Student: The target is a bacteriocin immunity protein from Lactobacillaceae: MEVSKMNKRASLWSQMDELIKSEELSAEEKKILSDAKTQLNNNVDDEKVAAQLKSRLSFLSIKGSLSATVVPLFTELSRLYLGYGRRGNISIN

The starting design is a 94-residue minibinder: SPELERLINQIREVLKLFIGAPEADSLFNIFLAILNFAEMHSKGDREKVREALEFFRESLEAFKRDYPEKLDEPKTKRLLDLFKRAEEVMEALQ

In silico complex, binder last:
Amino acid sequence: MEVSKMNKRASLWSQMDELIKSEELSAEEKKILSDAKTQLNNNVDDEKVAAQLKSRLSFLSIKGSLSATVVPLFTELSRLYLGYGRRGNISIN
Amino acid sequence: SPELERLINQIREVLKLFIGAPEADSLFNIFLAILNFAEMHSKGDREKVREALEFFRESLEAFKRDYPEKLDEPKTKRLLDLFKRAEEVMEALQ
């Protein structure tokens, strides 16, 4: 993994601290982001944290419950952690 | 843009048909690009608007490359038509 990508991932997680404080987020959104931050602080692998976070945010978006303020962070998360929806994966998670 | 917001709502409804499917994450990346375009456009950030449209096109091409066998399914065709309509609106707004 390139150093530039590692720096962008670190910046993403750092920016999440400011987003969690935003009054524009619902309680559910704040909990989802806070849970991800807690997992990172407990040294859970960032690719696993990102996969879980992407799943939870995607579900909110499909329900129409995702705040516009979260969209830029979610987009960057998806760009930086591409490849966690493999073709032909049929396993039940 | 009222037209883009209407398309976003239609895309969201169709995406519900893909919950749990192996291609869902790939299709959602395309939808995220549209949402990001709308947000950056509302803020007047023209550089980010152009970047959002570029990401949309890249994500769409990645889906077609990764799931070519899905392209003939009716629910996929409906979603791709909506993505095409969204692209046309975004091109007009950028």
């Amino acid at each position: 993994m390139e150093v530039s990508k590692m720096n962008k991932r670190a910046s993403l997680w750092s920016q999440m601290d400011e987003l969690i404080k935003s009054e524009e987020l619902s309680a559910e959104e704040k909990k989802i982001l806070s849970d991800a931050k807690t997992q990172l602080n407990n040294n859970v692998d960032d690719e696993k944290v990102a996969a879980q976070l992407k799943s939870r945010l995607s579900f909110l978006s499909i329900k129409g419950s995702l705040s516009a303020t979260v969209v830029p962070l979610f987009t960057e998360l998806s760009r930086l952690y591409l490849g966690y929806g493999r073709r032909g994966n049929i396993s039940i998670n | 843009s009222p037209e883009l917001e209407r398309l976003i709502n239609q895309i969201r409804e169709v995406l519900k048909l893909f919950i749990g499917a192996p291609e869902a994450d790939s299709l959602f990346n395309i939808f995220l690009a549209i949402l990001n375009f709308a947000e950056m456009h509302s803020k007047g950030d023209r550089e980010k608007v152009r970047e959002a449209l570029e990401f949309f096109r890249e994500s769409l091409e990645a889906f077609k490359r990764d799931y070519p066998e899905k392209l003939d399914e009716p629910k996929t065709k409906r979603l791709l038509d909506l993505f095409k309509r969204a692209e046309e609106v975004m091109e007009a707004l950028q």

How does it sit on the target?

Tutor: The structures and binding changes here are not measured; they reflect a model's prediction of each variant's interface. Binder helix 2 lays F28, L32, N36 and M40 across target S58, S61, F74, T75 and P72. Binder R12 and K16 in helix 1, with loop residue I19, gather around target I62. In helix 3, binder F55 meets target T75 and R79, while loop residue Y67 hydrogen-bonds to the backbone of target R86.

Student: What do the substitutions N29->W and D66->W do?

Tutor: The design ranks worse than the start, which remains the baseline. Binder N29 in helix 2 only grazes target S78 and L82, as D66 in helix 3 does target R87. With both tryptophans, the binder cannot be placed reliably. Their bulk may be hard to accommodate, but neither can be blamed alone.

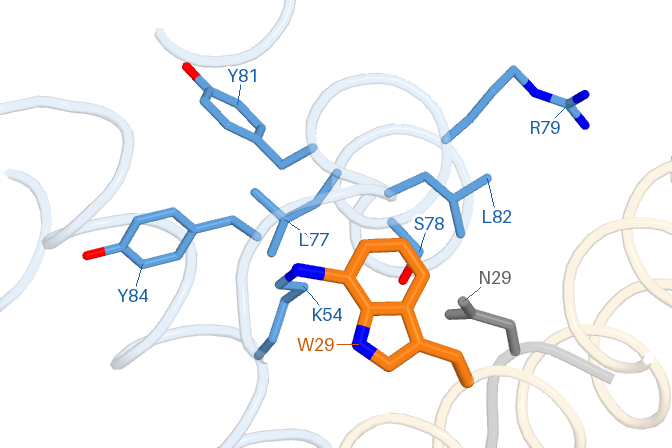
N29->W near target K54, S78 and L82, with the old side chain gray, the new one orange and target residues blue. The close-ups each come from a single predicted structure, whose polar contacts are dashed; the discussion ignores those that don't recur across predictions.

Student: And R12->A with F28->P?

Tutor: That pair is expected to reduce affinity. Binder R12 hydrogen-bonds to the backbone of target S61 and lies against I62 and G64, while binder F28 covers target S58, S61 and F74. The variant has no dependable binding mode. Alanine cannot make that side-chain bond, and proline tends to disrupt helices, so either could contribute.

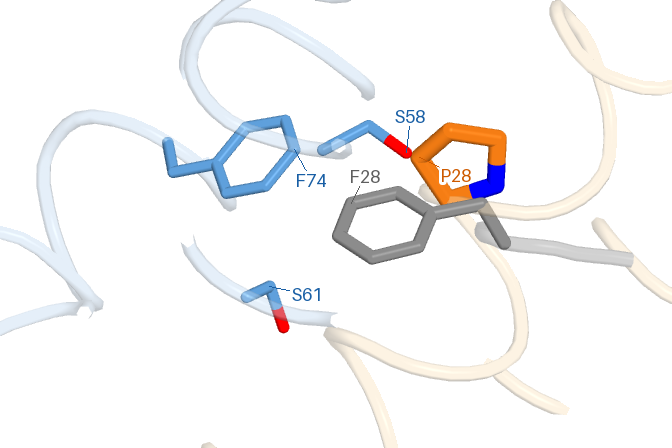
F28->P beside target S58, S61 and F74.

Student: How about Y67->F alone?

Tutor: It ranks about level, and the baseline stands. Lacking the hydroxyl, binder F67 rests against target R86 instead of bonding to its backbone, and binder M40 loses contact with target P72. That hydrogen bond appears dispensable.

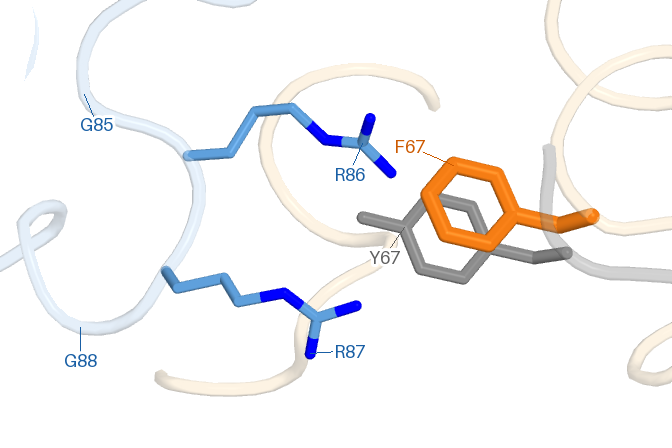
Y67->F beside target G85, R86, R87 and G88.

Student: What if F28->G accompanies Y67->W?

Tutor: The calculation finds little difference, so neither is kept. Binder G28 only brushes target S58, and W67 trades the backbone bond for a glancing touch on target R87. Binder I19 and N36 pick up target F59 and V71 respectively, while M40 leaves target P72. The new contacts may offset the missing ring.

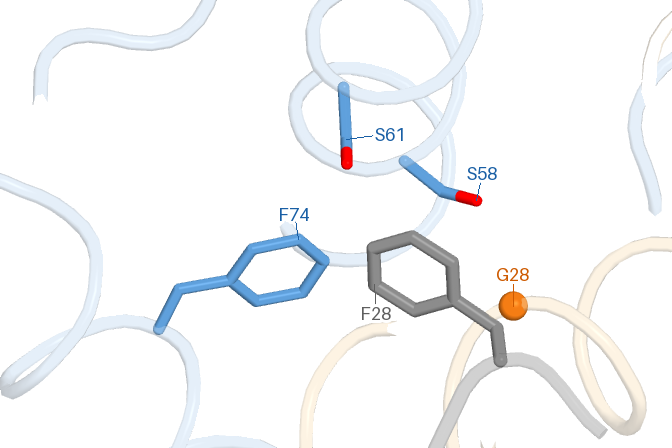
F28->G with target S58, S61 and F74.

Student: Where does R12->F with E39->M land?

Tutor: It scores below the baseline. Binder E39, in helix 2, only skims target A68 and P72, whereas R12 has a hydrogen bond that phenylalanine cannot supply. Losing it is a plausible cause, but the variant's placement is too uncertain to show new contacts.

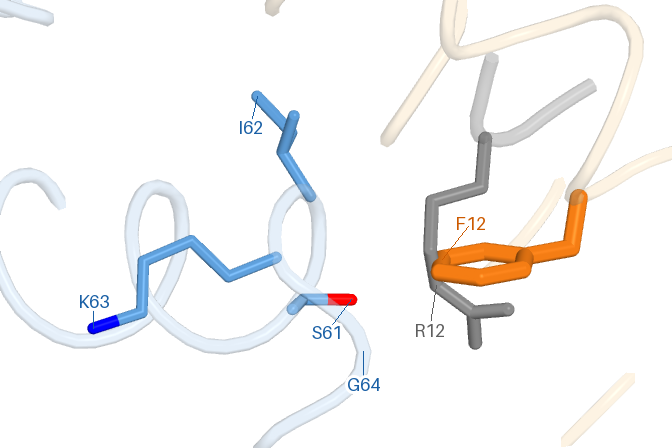
R12->F near target S61, I62, K63 and G64.

Student: What about F28->I?

Tutor: This is expected to enhance affinity and becomes the baseline. Binder I28 keeps target S58 and meets I62 in place of S61 and F74. A compact, branched hydrophobic side chain may fit against this target helix more comfortably than a flat ring.

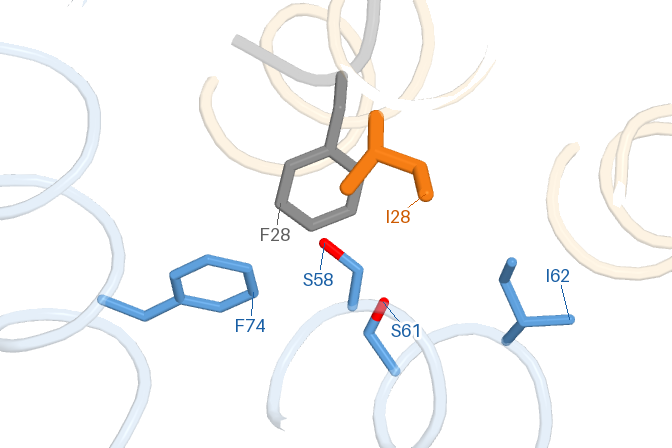
F28->I among target S58, S61, I62 and F74.

Student: And L32->M on that design?

Tutor: It ranks about the same and is not carried forward. Binder L32 lies against target F74 and T75; flexible methionine reaches L66, V71 and F74, and the binder shifts position. The altered packing brings no computed advantage.

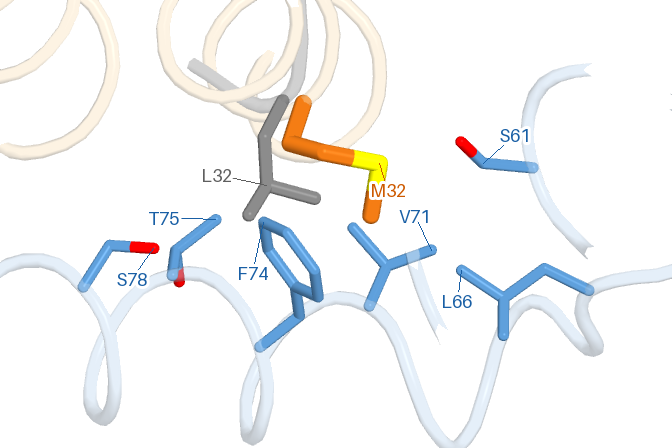
L32->M near target L66, V71, F74 and T75.

Student: How do I28->N and F55->K fare?

Tutor: They are strongly disfavored by the calculation. In the baseline, binder I28 contacts target S58 and I62, and binder F55 contacts target T75 and R79. No convincing complex emerges afterward. Both substitutions make hydrophobic positions polar, and lysine might also repel target R79, though their effects are not separated.

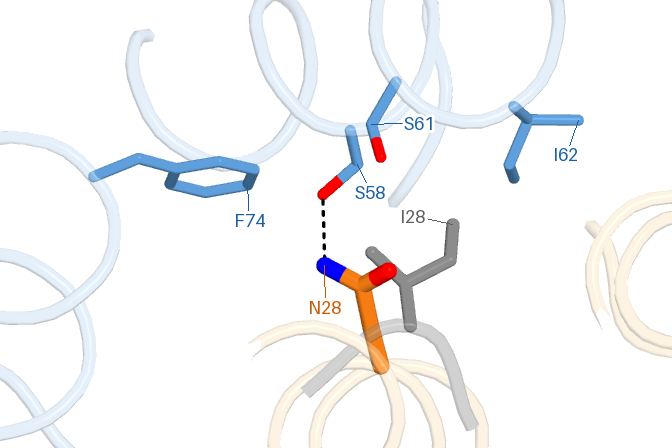
I28->N among target S58, S61, I62 and F74.

Student: What happens with E39->R and M40->Y?

Tutor: The design ranks worse. Binder R39 gains a hydrogen bond to the backbone of target A68, and I28 picks up target F74, but Y40 hardly reaches target P72, where methionine sits snugly. The lost packing may outweigh the gains; an added hydrogen bond does not guarantee a better design.

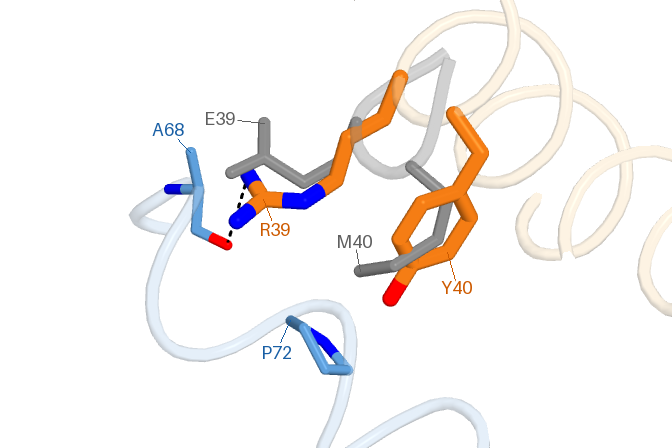
E39->R and M40->Y beside target A68 and P72.

Student: And L32->K?

Tutor: It is expected to reduce affinity sharply. Leucine's contacts with target F74 and T75 give way to an uncertain placement of the binder. Burying a charge beside that aromatic ring is probably costly.

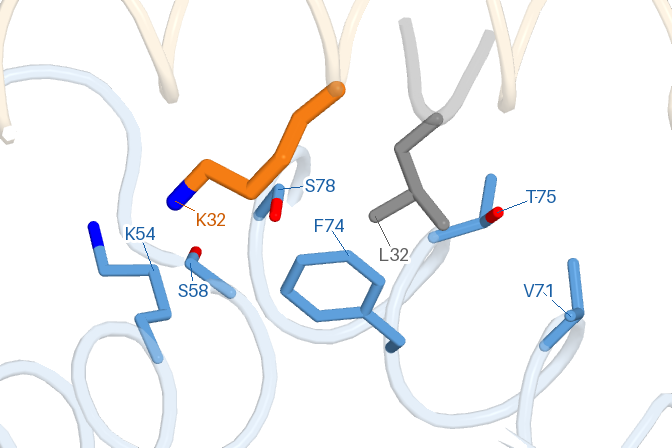
L32->K near target V71, F74, T75 and S78.

Student: What about G20->S with L32->S?

Tutor: The pair is favored by the calculation, and both enter the baseline. Binder loop position 20 has no persistent target contact before or after. Binder S32 still touches target F74, and its backbone now hydrogen-bonds to target T75; binder N29 also gains a hydrogen bond to target K54. A small side chain may let helix 2 settle closer, although a contribution from S20 cannot be excluded.

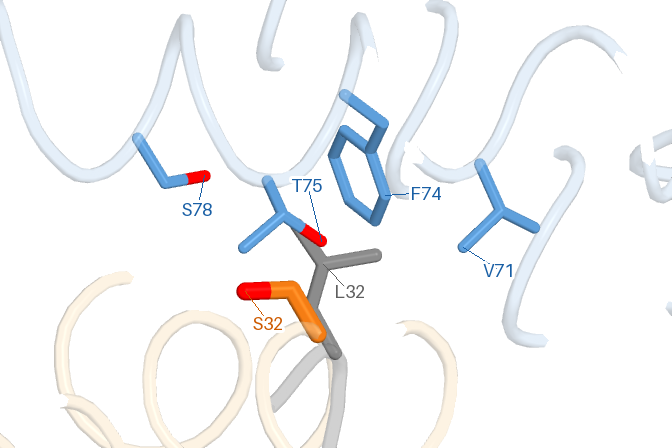
L32->S with target V71, F74, T75 and S78.

Student: How does E39->Y compare?

Tutor: It scores far above the baseline and replaces it. Binder E39 by now rests on target A68, and tyrosine spans both A68 and P72. These nonpolar side chains plausibly suit a ring better than a charged carboxylate.

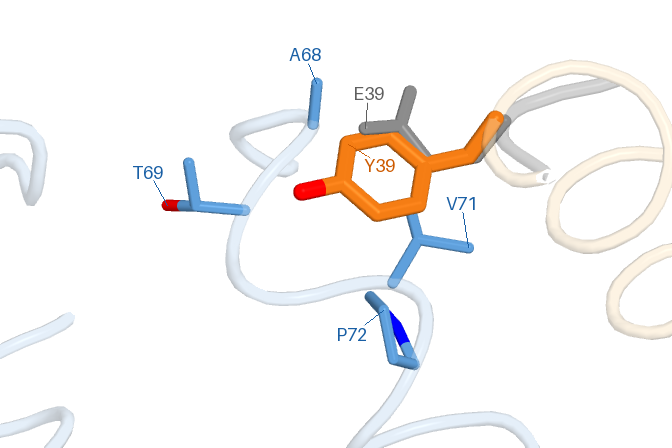
E39->Y near target A68, T69, V71 and P72.

Student: Then R12->Y with Y39->F?

Tutor: That is computed to be highly unfavorable, with no trustworthy arrangement of the complex. Binder F39 retains a ring like the one that covers target A68 and P72, while Y12 replaces the arginine bonded to target S61. Every design replacing R12 ranks worse, suggesting that it matters, but each carries a second substitution.

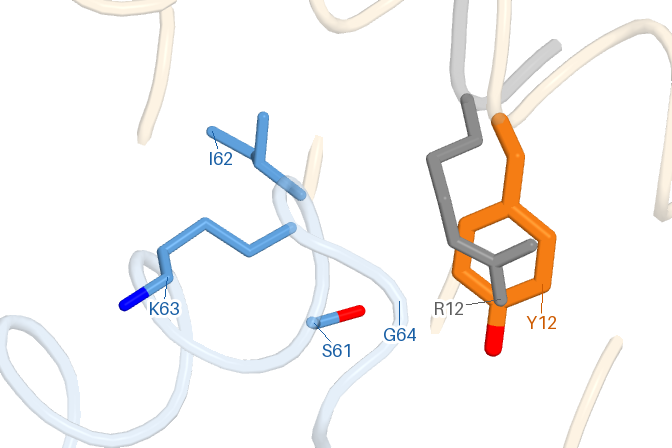
R12->Y beside target S61, I62, K63 and G64.

Student: What do N36->L and Y39->V give?

Tutor: Together they rank better, and both are kept. Binder L36 adds target P72 to asparagine's contact with T75. Binder V39 keeps target A68 and exchanges P72 for V71, while binder D25 gains target G85. The two aliphatic side chains seem to share this nonpolar patch well, though neither earns the credit alone.

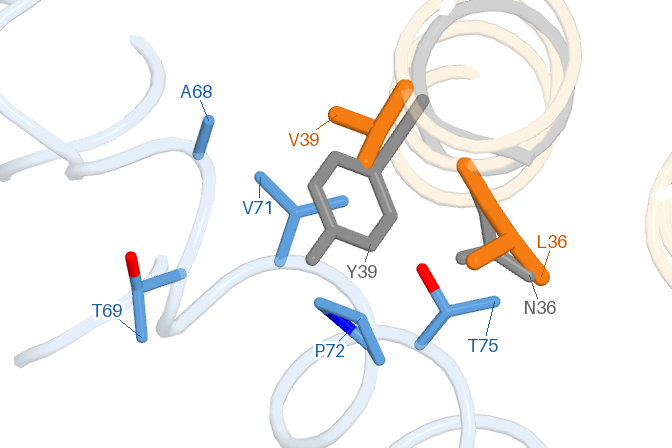
N36->L and Y39->V with target A68, V71, P72 and T75.

Student: And A21->S?

Tutor: Predicted affinity is essentially unchanged, so alanine stays. Binder A21, in a loop, lightly touches target G88 and N89, and serine makes no lasting contact. Binder I19 loses target I92 and D25 loses target G85, suggesting that these contacts count for little.

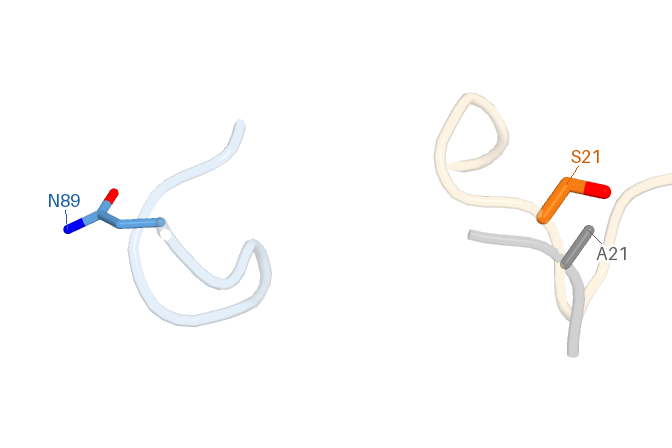
A21->S beside target N89.

Student: What about S32->M?

Tutor: It ranks far worse. Methionine again reaches target L66, V71 and F74, but the backbone bond to T75 disappears, along with binder N29's bond to target K54 and D25's contact with target G85. Methionine is neutral as a replacement for leucine, yet here it seems to disrupt an arrangement that serine permits.

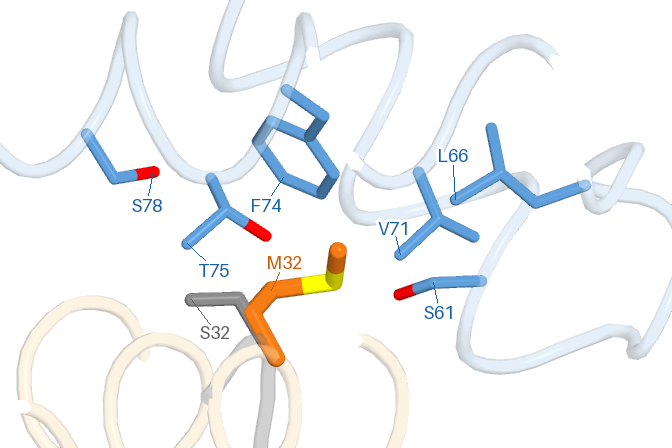
S32->M near target L66, V71, F74 and T75.

Student: Which design is best overall?

Tutor: The one carrying G20->S, F28->I, L32->S, N36->L and E39->V relative to the start: SPELERLINQIREVLKLFISAPEADSLINIFSAILLFAVMHSKGDREKVREALEFFRESLEAFKRDYPEKLDEPKTKRLLDLFKRAEEVMEALQ

It ranks far better than the starting design, and its interface is predicted with confidence.

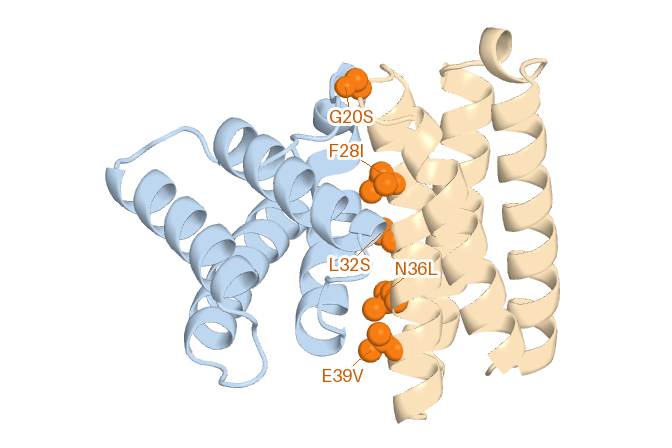
The whole final complex, with the target pale blue, the binder pale orange and side chains that differ from the start as orange spheres.

Student: So what does this target want from a binder?

Tutor: The predictions favor a largely nonpolar helix 2 face with side chains sized to their sites. Binder position 28 suits branched isoleucine against target S58, I62, F74 and I90. Position 32 suits small serine beside target F74 and T75, accompanied by binder N29's hydrogen bond to target K54. Binder L36, V39 and M40 cover target A68, V71, P72 and T75, and tyrosine is also favored over glutamate at 39.

Around that face, the best design retains binder R12 against target S61 and I62, aromatic F55 against target T75 and R79, and salt bridges from binder D25 and D66 to target K54 and R86, although none of these is tested alone.

The predictions argue most directly against lysine at 32, or methionine there in place of serine. With less certainty, because the substitutions come in pairs, they disfavor replacing R12, proline or asparagine at 28, lysine at 55, tryptophans at 29 and 66, and arginine at 39 with tyrosine at 40.